# A minibinder against limonene-1,2-epoxide hydrolase

The surface covered on the target, limonene-1,2-epoxide hydrolase from Actinomycetes, had two neighboring parts. One was a glycine-containing turn between helices. The other was a largely nonpolar helical stretch that ran through an acidic loop into a strand.

Target sequence: MSATETTRAVVAAYVAALGRGDLTALRASFAPKATWTIRGDLPVAGTWTGADEILDGFLAQVVATLDPEVAVTQTLHRIVADGEYAVAEWTSHARARSGAAYDNDYAVLFQVRDGLIVSVREYCDTSYMKRVLFEQ

Starting design, a 93-residue minibinder: SKEHLTEEEQRLAVIDVLEVLIEEAKDDPEAKRLFEEALKAARDKGTDPIDVLKKGARKLRDNGHPYLAYPLANYFVHHAKNPDEYLRKRAAR

Backbone model:
Amino acid sequence: MSATETTRAVVAAYVAALGRGDLTALRASFAPKATWTIRGDLPVAGTWTGADEILDGFLAQVVATLDPEVAVTQTLHRIVADGEYAVAEWTSHARARSGAAYDNDYAVLFQVRDGLIVSVREYCDTSYMKRVLFEQ
Amino acid sequence: SKEHLTEEEQRLAVIDVLEVLIEEAKDDPEAKRLFEEALKAARDKGTDPIDVLKKGARKLRDNGHPYLAYPLANYFVHHAKNPDEYLRKRAAR
């Protein structure tokens, strides 16, 4: 398997695990010092280091803004991979704690080494995210 | 192909995810207690398993554990949309 094919497969498996809510699979996807960076005028903006900080810190804070009775789903549009890097583009579908629909588009850059995610840079409409999830 | 889980299959799916979550929460006694309460309710054939799931997710949010509600709802929805996959995996256990 080429590095490009391996990178695509790792990222596809991550997005599938995200859709299943499979925290064990998600946690196992990260290298020991993997980073997840999201920028913007957001309470969660910054760099999160290690699987536990990424999932139990960052993801947990985002999930806390959502209606826990409504599954968070993703429509995966594409994965564009080249070597150890891939961008996954998807739309997340969720409901905010306020009851408002939250449908945001994401382009997420993953870096993969030795079958593990070593870095992630997350991009989305952060003003929409702030308004719907963090100011309600 | 099978299009929907029956109520009993829904109950089994809710029980299955709760058992995974109890193990994941072994170092968090409060979350573990909330999952064990939901598990007891799900095993009661007089309850609606979807209602048990929704109430469990709400209690997790209200008791400071919202991130643990994510796998509960998502796991169930995944298998509701993929019942043949779920039943094959369960039969192999």
């Amino acid at each position: 398997m080429s590095a490009t094919e391996t990178t695509r497969a790792v990222v596809a498996a991550y997005v599938a695990a995200l859709g299943r809510g499979d925290l064990t699979a998600l946690r196992a996807s990260f290298a020991p010092k993997a980073t997840w960076t999201i920028r913007g005028d957001l309470p969660v903006a910054g760099t999160w280091t290690g699987a536990d900080e990424i999932l139990d810190g960052f993801l947990a804070q985002v999930v806390a803004t959502l209606d826990p009775e409504v599954a968070v789903t993703q429509t995966l549009h594409r994965i564009v991979a080249d070597g150890e890097y891939a961008v996954a583009e998807w739309t997340s579908h969720a409901r905010a704690r306020s009851g408002a629909a939250y449908d945001n588009d994401y382009a997420v850059l993953f870096q993969v080494r030795d079958g593990l995610i070593v870095s992630v840079r997350e991009y989305c409409d952060t003003s929409y995210m702030k308004r719907v999830l963090f100011e309600q | 192909s099978k299009e929907h889980l029956t109520e009993e299959e829904q109950r089994l799916a809710v029980i299955d995810v709760l058992e995974v979550l109890i193990e994941e929460a072994k170092d968090d006694p409060e979350a573990k207690r909330l999952f064990e309460e939901a598990l007891k309710a799900a095993r009661d054939k007089g309850t609606d398993p979807i209602d048990v799931l929704k109430k469990g997710a709400r209690k997790l949010r209200d008791n400071g554990h919202p991130y643990l509600a994510y796998p509960l709802a998502n796991y169930f929805v995944h298998h509701a949309k993929n019942p043949d996959e779920y039943l094959r995996k369960r039969a192999a256990r």

All structures and outcomes here came from computation, with nothing measured at the bench. Each mutant was compared with the baseline, meaning the best design up to that point. All mutations were in the binder, and residues of the target are marked as such.

## Binder helices 1, 3 and 4

Mutant 1 combined Arg58→Ser in helix 3 with Tyr70→Asn and Ala73→Ile in helix 4. The starting design could not be placed reliably on the target, so what its residues touched was unknown. Removing a charge and a ring while enlarging an alanine was computed to be unfavorable, and the placement stayed uncertain.

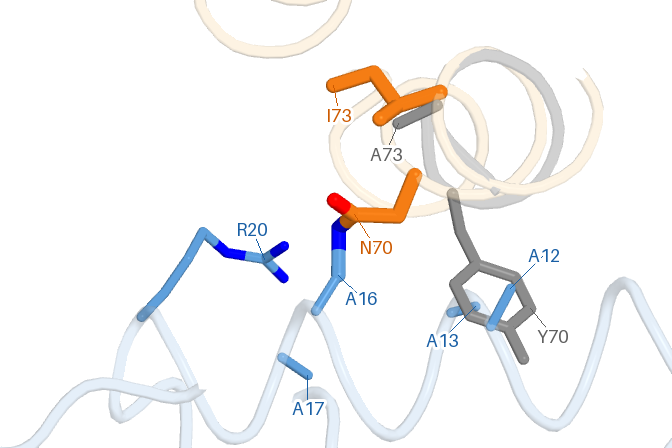
Tyr70→Asn and Ala73→Ile near target Ala12, Ala13, Ala16, Ala17 and Arg20, with the old binder laid onto the new pose (old side chains gray, new ones orange, target residues blue). Each close-up shows one of several predicted models, with close polar atoms joined by dashes; the description keeps to bonds found in a majority of the models.

Mutant 2 carried Glu24→Asp in helix 1, Ala57→Gly in helix 3 and Ala69→Arg in helix 4. Predicted binding was reduced. No dependable contacts were available to explain this, although glycine generally destabilizes a helix.

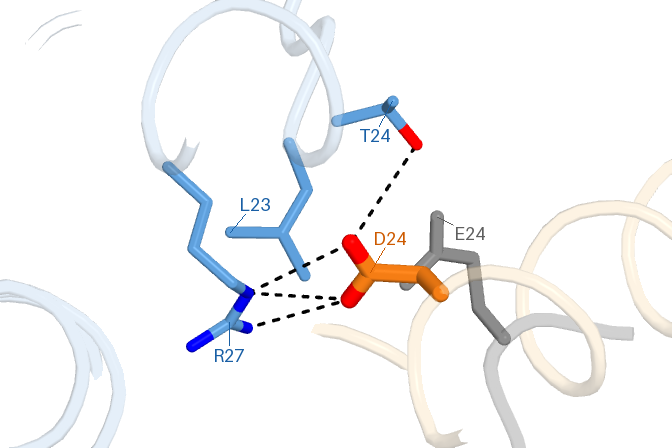
Glu24→Asp beside target Leu23, Thr24 and Arg27.

In mutant 3, Arg58→Lys kept a positive charge, Pro71→Thr replaced a proline in helix 4, and Ala73→Trp added a large ring. The set was predicted to be damaging, again without a trustworthy pose.

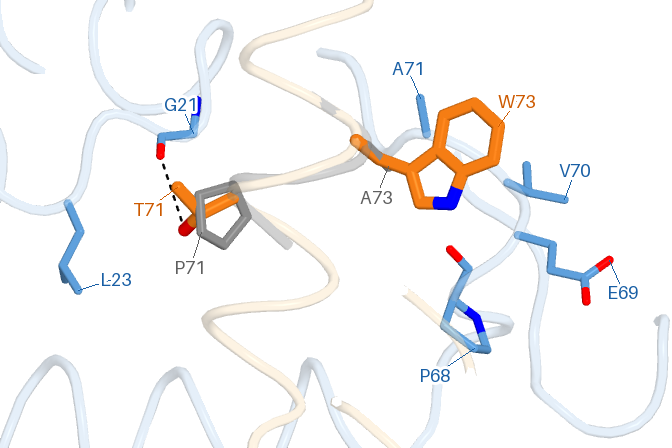
Pro71→Thr and Ala73→Trp with target Gly21, Leu23 and Pro68 through Ala71.

Mutant 4 enlarged two alanines through Ala57→Tyr and Ala73→Leu. The added bulk was predicted to diminish binding, and the binder's position remained unresolved.

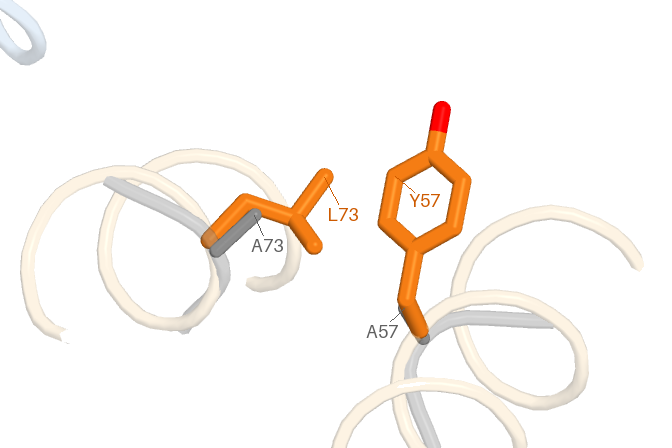
Ala57→Tyr and Ala73→Leu, with the old binder laid onto the new pose and no target residue near enough to draw.

Pro71→Phe and Val77→Leu gave mutant 5 larger hydrophobic side chains on helix 4. The pair was computed to be unfavorable, and the modelled complex was too uncertain to suggest why.

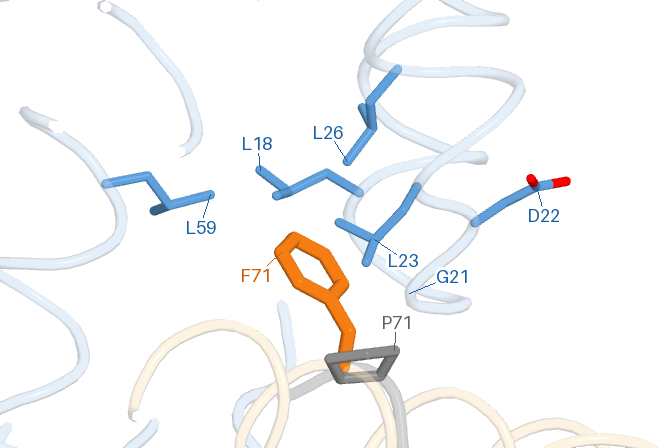
Pro71→Phe among target Leu18, Gly21, Asp22, Leu23, Leu26 and Leu59.

Mutant 6 removed an acid with Glu24→Leu and two helix 4 rings with Tyr67→Leu and Tyr70→Gln. Predicted binding fell, and no well-defined interface emerged.

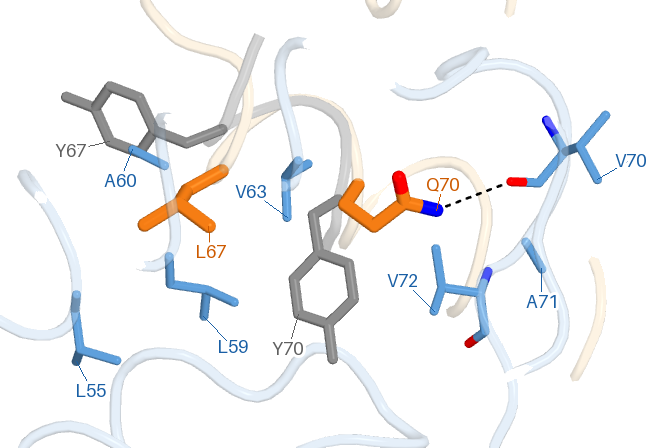
Tyr70→Gln and Tyr67→Leu near target Leu55, Leu59, Ala60, Val63 and Val72.

In mutant 7, Glu24→Gln neutralized one acid while Tyr70→Glu introduced another. This was predicted to be damaging and gave no reliable pose, so the starting design remained the baseline.

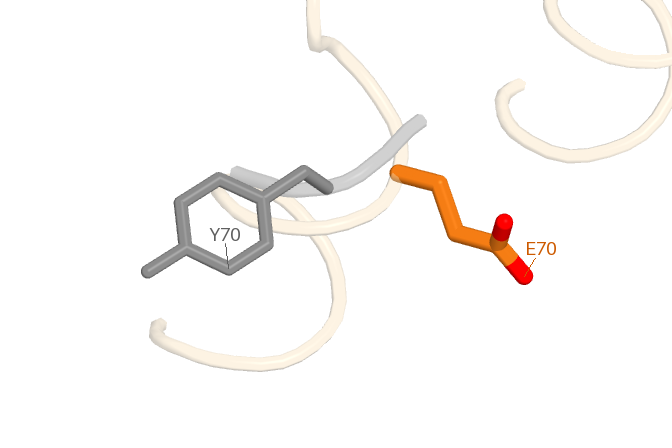
Tyr70→Glu, with the old binder laid onto the new pose and no target residue within drawing range.

Mutant 8 brought together Arg61→Gln in helix 3 with Tyr67→Met and Tyr75→Ser in helix 4, replacing large side chains whose contacts were unknown. Predicted binding was greatly improved, and this mutant became the baseline.

The binder now had a well-defined pose. Gln61 hydrogen-bonded to the backbone of target Leu66 and rested on target Pro68. Met67 lay against target Leu23, Leu59, Ala60 and Val63, while Ser75 used both its backbone and its side chain to hydrogen-bond to the backbone of target Arg20. A flexible methionine plausibly suited the nonpolar patch, and a small serine may have let helix 4 approach the turn, but no mutation was tested alone.

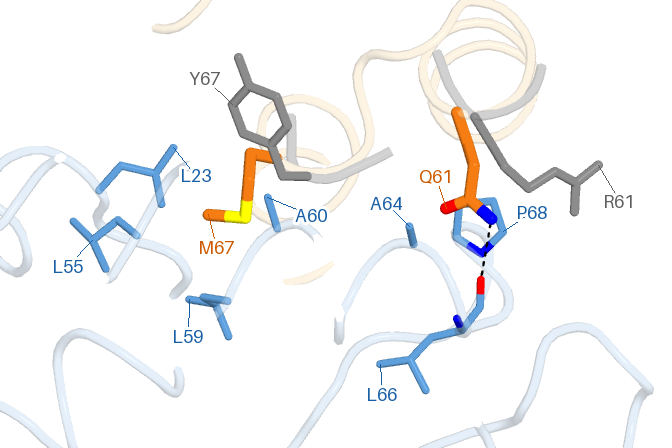
Tyr67→Met and Arg61→Gln with target Leu23, Leu55, Leu59, Ala60, Ala64, Leu66 and Pro68.

## The target's acidic loop and Gly21 turn

Mutant 9 carried Glu24→Asp, Arg58→Met and Val77→Ser. In the baseline, Glu24 hydrogen-bonded to target Thr24, Arg58 formed salt bridges with target Asp67 and Glu69, and Val77 touched target Ala71. The combination was predicted to diminish binding. Met58 still leaned on the loop but could not pair with its charges, Asp24 and Ser77 only grazed their partners, and Ala73 lost its packing against target Ala71. Lost charge pairing and shorter reach probably both contributed.

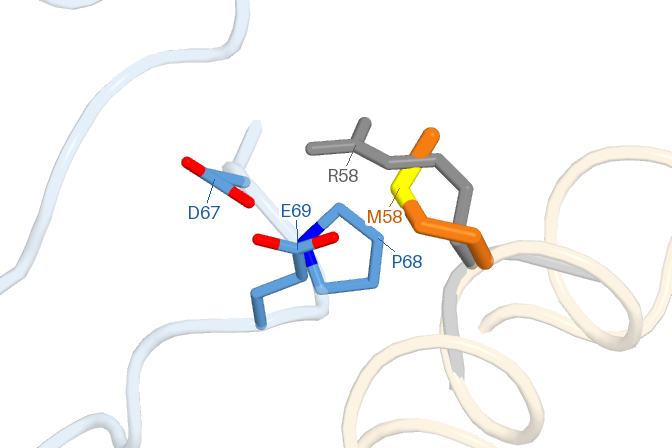
Arg58→Met beside target Asp67, Pro68 and Glu69.

Mutant 10 paired Pro71→Tyr with Asn74→His. Pro71 had sat against target Gly21 and Leu23, and Asn74 had bridged the two parts of the site by hydrogen-bonding to the backbones of target Gly19 and Val72. The result was computed to be strongly unfavorable. His74 kept the bond to target Val72 but lost the one to target Gly19, Tyr71 extended to target Asp22, and Glu24 let go of target Thr24. The two rings may have crowded the turn and disrupted the bridge.

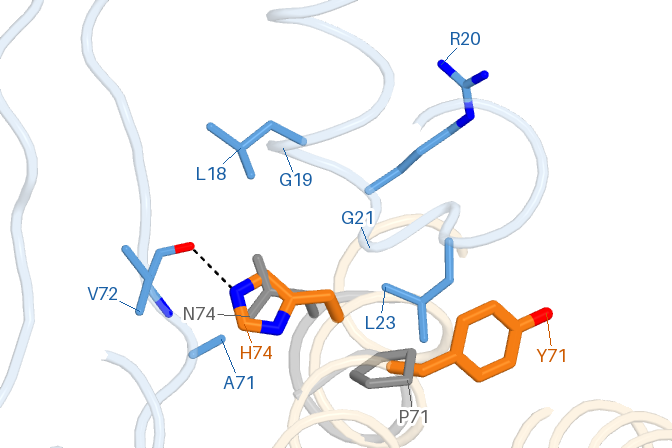
Asn74→His and Pro71→Tyr with target Leu18 through Gly21, Leu23, Ala71 and Val72.

## The nonpolar patch around target Leu18 and Leu23

Mutant 11 combined Lys54→Arg in helix 3 with Pro66→Ala and Tyr70→Phe in helix 4. Lys54 had touched target Glu69, and Pro66 target Val63 and Ala64. Tyr70 had nestled among target Leu18, Gly21, Leu23, Val63 and Val72, hydrogen-bonding to the backbone of the first. The mutations were predicted to be tolerated, with binding about unchanged, and were not carried forward.

Arg54 kept the lysine's contact, and Ala66 retained only target Ala64. Phe70 preserved the ring's packing, while Asn74 picked up a hydrogen bond to the backbone of target Leu18. This suggested that the ring at position 70 mattered more than its hydroxyl.

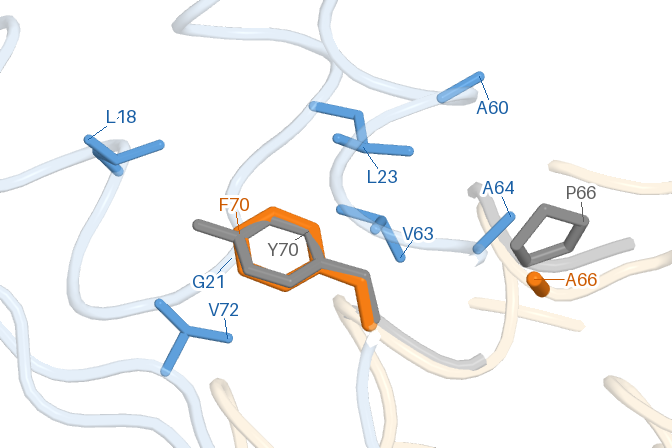
Tyr70→Phe and Pro66→Ala among target Leu18, Gly21, Leu23, Ala60, Val63, Ala64 and Val72.

In mutant 12, Arg58→Phe replaced the partner of the target's acidic loop, and Tyr70→Trp enlarged the ring on the nonpolar patch. Predicted binding was sharply reduced. Phe58 touched only target Pro68, and Trp70 reached target Leu26 but made no hydrogen bond to target Leu18. A new salt bridge from Asp62 to target Arg97 apparently could not offset the loss of those made by Arg58, a poorer ring fit, or both.

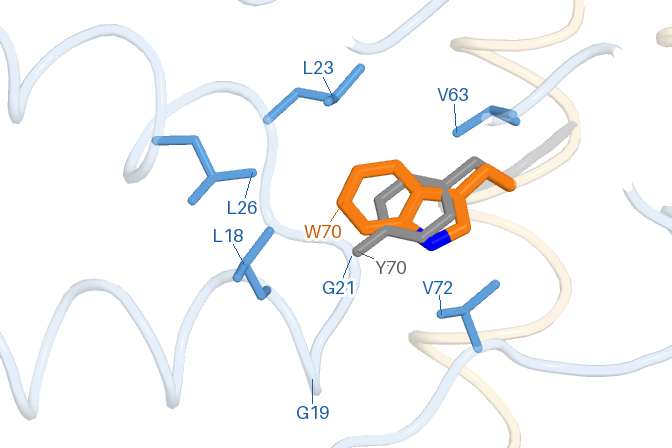
Tyr70→Trp with target Leu18, Gly19, Gly21, Leu23, Leu26, Val63 and Val72.

Mutant 13 joined Tyr70→Trp to Lys54→Glu and Met67→Val. Lys54 had lain beside target Glu69, while Met67 and Tyr70 had shared the nonpolar patch. The set was predicted to be severely damaging. Glu54 placed a negative charge near that of target Glu69, the shorter Val67 lost target Leu59 and Val63, and Trp70 again spread further without the backbone hydrogen bond. Repulsion, lost reach and an oversized ring were all plausible causes.

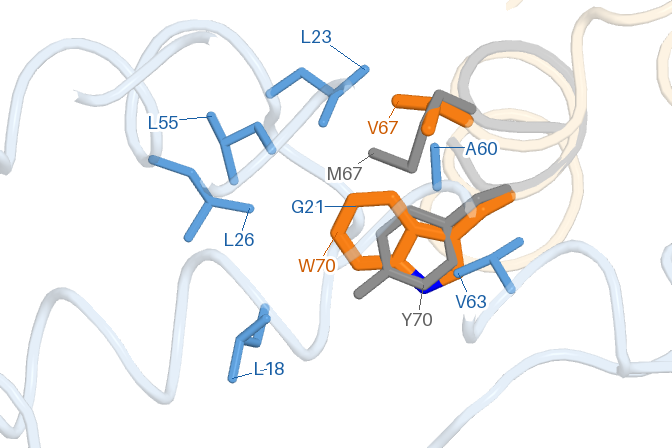
Tyr70→Trp and Met67→Val among target Leu18, Gly21, Leu23, Leu26, Leu55, Ala60 and Val63.

Mutant 14 carried His4→Glu, Ala57→Ile and Pro71→Ala. His4 lay in a loop without lasting target contact, Ala57 touched target Pro68, and Pro71 met target Gly21 and Leu23. Together the mutations were predicted to boost binding, and all three entered the baseline.

Ile57 reached target Glu69 as well, Ala71 touched only target Leu23, and Glu4 stayed clear of the interface. Some packing was lost elsewhere, including that of Tyr70 on target Leu23, and Glu24 came near the like charge of target Asp22. The contacts therefore did not clearly explain the gain, though alanine may have suited helix 4 better than proline.

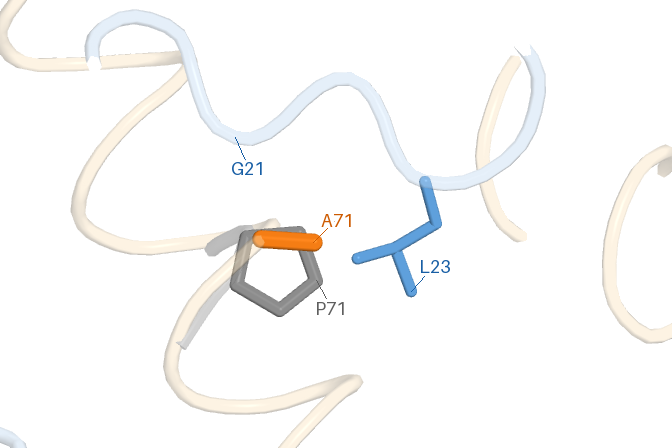
Pro71→Ala beside target Gly21 and Leu23.

## The backbone at target Gly19 and Val72

Mutant 15 altered helix 4 with Tyr70→Asp, Asn74→Leu and His78→Asp. Tyr70 had hydrogen-bonded to the target backbone at Leu18, and Asn74 at target Gly19 and Val72, while His78 had rested on target Arg20. The change was computed to be highly unfavorable, and the binder could no longer be placed with confidence. Likely reasons were that aspartate brought charge to a nonpolar surface and that a leucine side chain could form no hydrogen bonds.

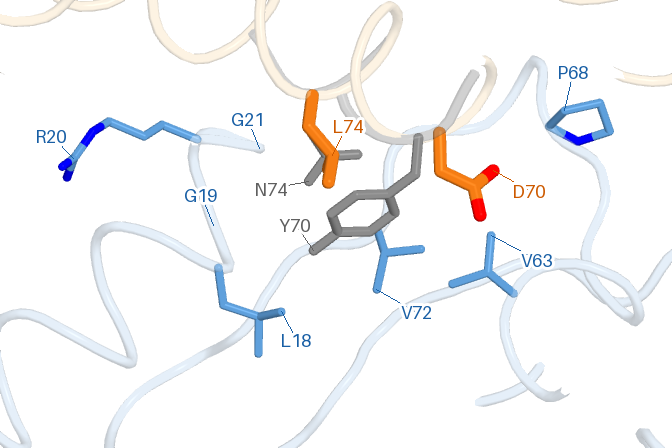
Tyr70→Asp and Asn74→Leu, with the mutant laid onto the earlier design's pose, near target Leu18 through Gly21, Val63, Pro68 and Val72.

Mutant 16 introduced aromatic rings through Arg58→Tyr, Leu68→Phe and Asn74→Phe. Arg58 had paired with the target's loop acids, Leu68 in helix 4 had only brushed target Leu23, and Asn74 had formed the backbone bridge. Predicted binding dropped steeply. Tyr58 made hydrogen bonds in place of the salt bridges, Phe68 settled against target Leu23, and Phe74 touched target Arg20, Ala71 and Val72 without hydrogen bonding. Met67 and Tyr70 each lost some packing. The added surface, even with new polar contacts to target Arg97, seemed a poor substitute for the original interactions.

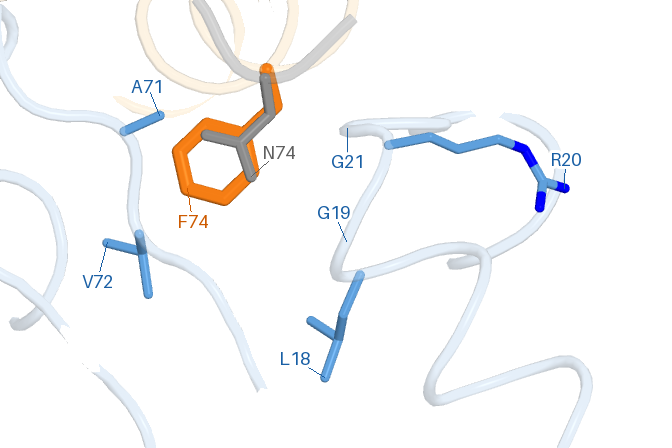
Asn74→Phe with target Leu18 through Gly21, Ala71 and Val72.

Mutant 17 changed only the ring on the nonpolar patch and the bridging amide, through Tyr70→Leu and Asn74→Phe. This was predicted to diminish binding greatly. Leu70 reached only target Val63, and Phe74 spread across the target's turn and Val72. Neither hydrogen-bonded to the target backbone, which suggested that hydrophobicity alone was not enough at this pair of positions.

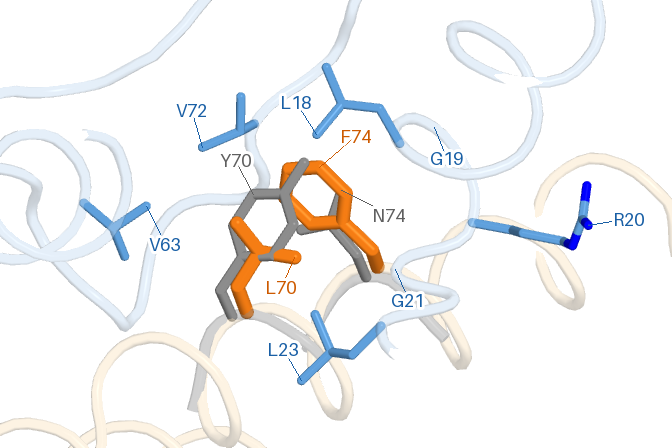
Asn74→Phe and Tyr70→Leu with target Leu18 through Gly21, Leu23, Val63 and Val72.

## The rim around target Pro68

Mutant 18 paired Ile57→Leu with Gln61→His. Ile57 had touched target Pro68 and Glu69, and Gln61 had hydrogen-bonded to the backbone of target Leu66. Predicted binding was essentially unchanged, so the baseline was kept. Leu57 lost target Glu69, whereas His61 preserved the hydrogen bond and added one to the backbone of target Ala64. Either both substitutions were neutral or their effects cancelled.

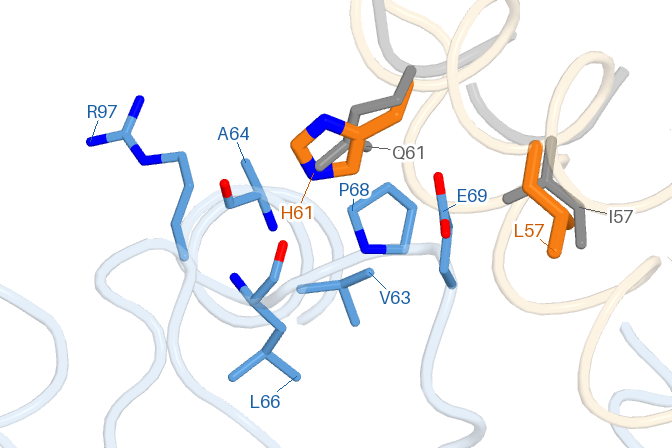
Gln61→His and Ile57→Leu near target Val63, Ala64, Leu66, Pro68, Glu69 and Arg97.

In mutant 19, Ile57→Ala shortened a side chain lying on target Pro68 and Glu69, and Ala73→Ile enlarged one that scarcely reached target Pro68 and Ala71. The exchange was predicted to be advantageous and was carried forward. Ala57 kept target Pro68, Ile73 packed against target Glu69 and Ala71, and Pro66 regained target Val63. Isoleucine may have filled the space beside the loop better from helix 4 than from helix 3. Its effect was not isolated, however, and it had also appeared in the unfavorable mutant 1, which lacked Arg58 and Tyr70.

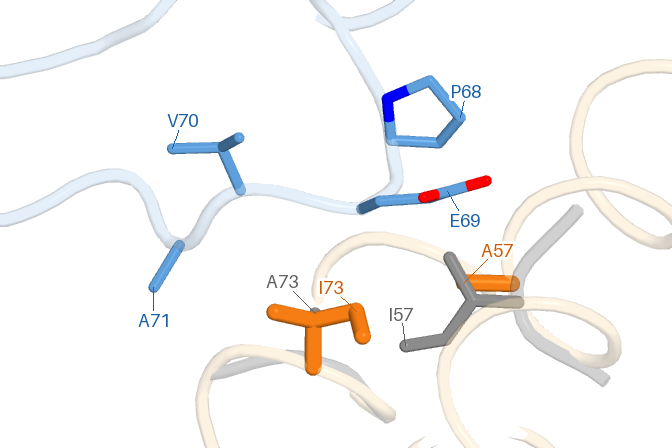
Ala73→Ile and Ile57→Ala beside target Pro68, Glu69, Val70 and Ala71.

## The whole interface

Mutant 19 was the best design overall, with a confidently modelled interface and predicted binding far better than that of the starting design. It differed from the start by His4→Glu, Arg61→Gln, Tyr67→Met, Pro71→Ala, Ala73→Ile and Tyr75→Ser.

Final design: SKEELTEEEQRLAVIDVLEVLIEEAKDDPEAKRLFEEALKAARDKGTDPIDVLKKGARKLQDNGHPMLAYALINSFVHHAKNPDEYLRKRAAR

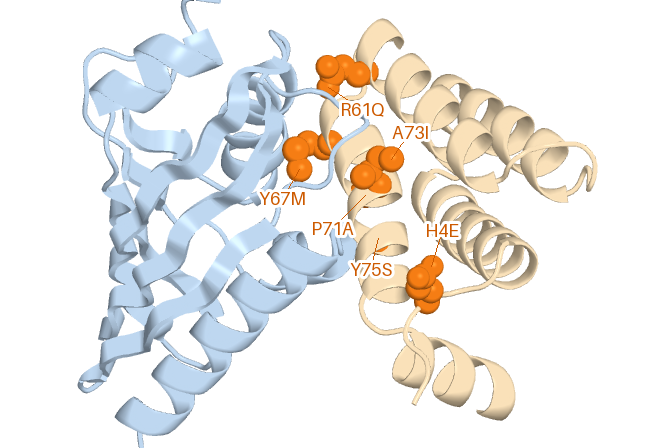
The whole final complex, with the target pale blue, the binder pale orange and side chains that differ from the start as orange spheres.

The predictions favored a binder whose helix 4 combined nonpolar packing with hydrogen bonds to the target backbone. That meant a flexible methionine at 67 for the patch around target Leu59, tyrosine or phenylalanine at 70 beside target Leu18, and asparagine at 74 to bridge target Gly19 and Val72. Small residues at 71 and 75 suited the turn, and isoleucine at 73 with valine at 77 covered target Ala71. On helix 3, the preferred designs kept arginine at 58 opposite target Asp67 and Glu69, with glutamine or histidine at 61 to bond to the backbone of target Leu66.

The predictions disfavored mutants with an uncharged residue at 58, an acid at 54, valine at 67, tryptophan or a nonaromatic residue at 70, a large ring at 71, or a ring or leucine at 74. Because every mutant carried several mutations, these preferences were inferred from combinations. Across them, matching charge and preserving backbone hydrogen bonds appeared to count for more than adding bulk.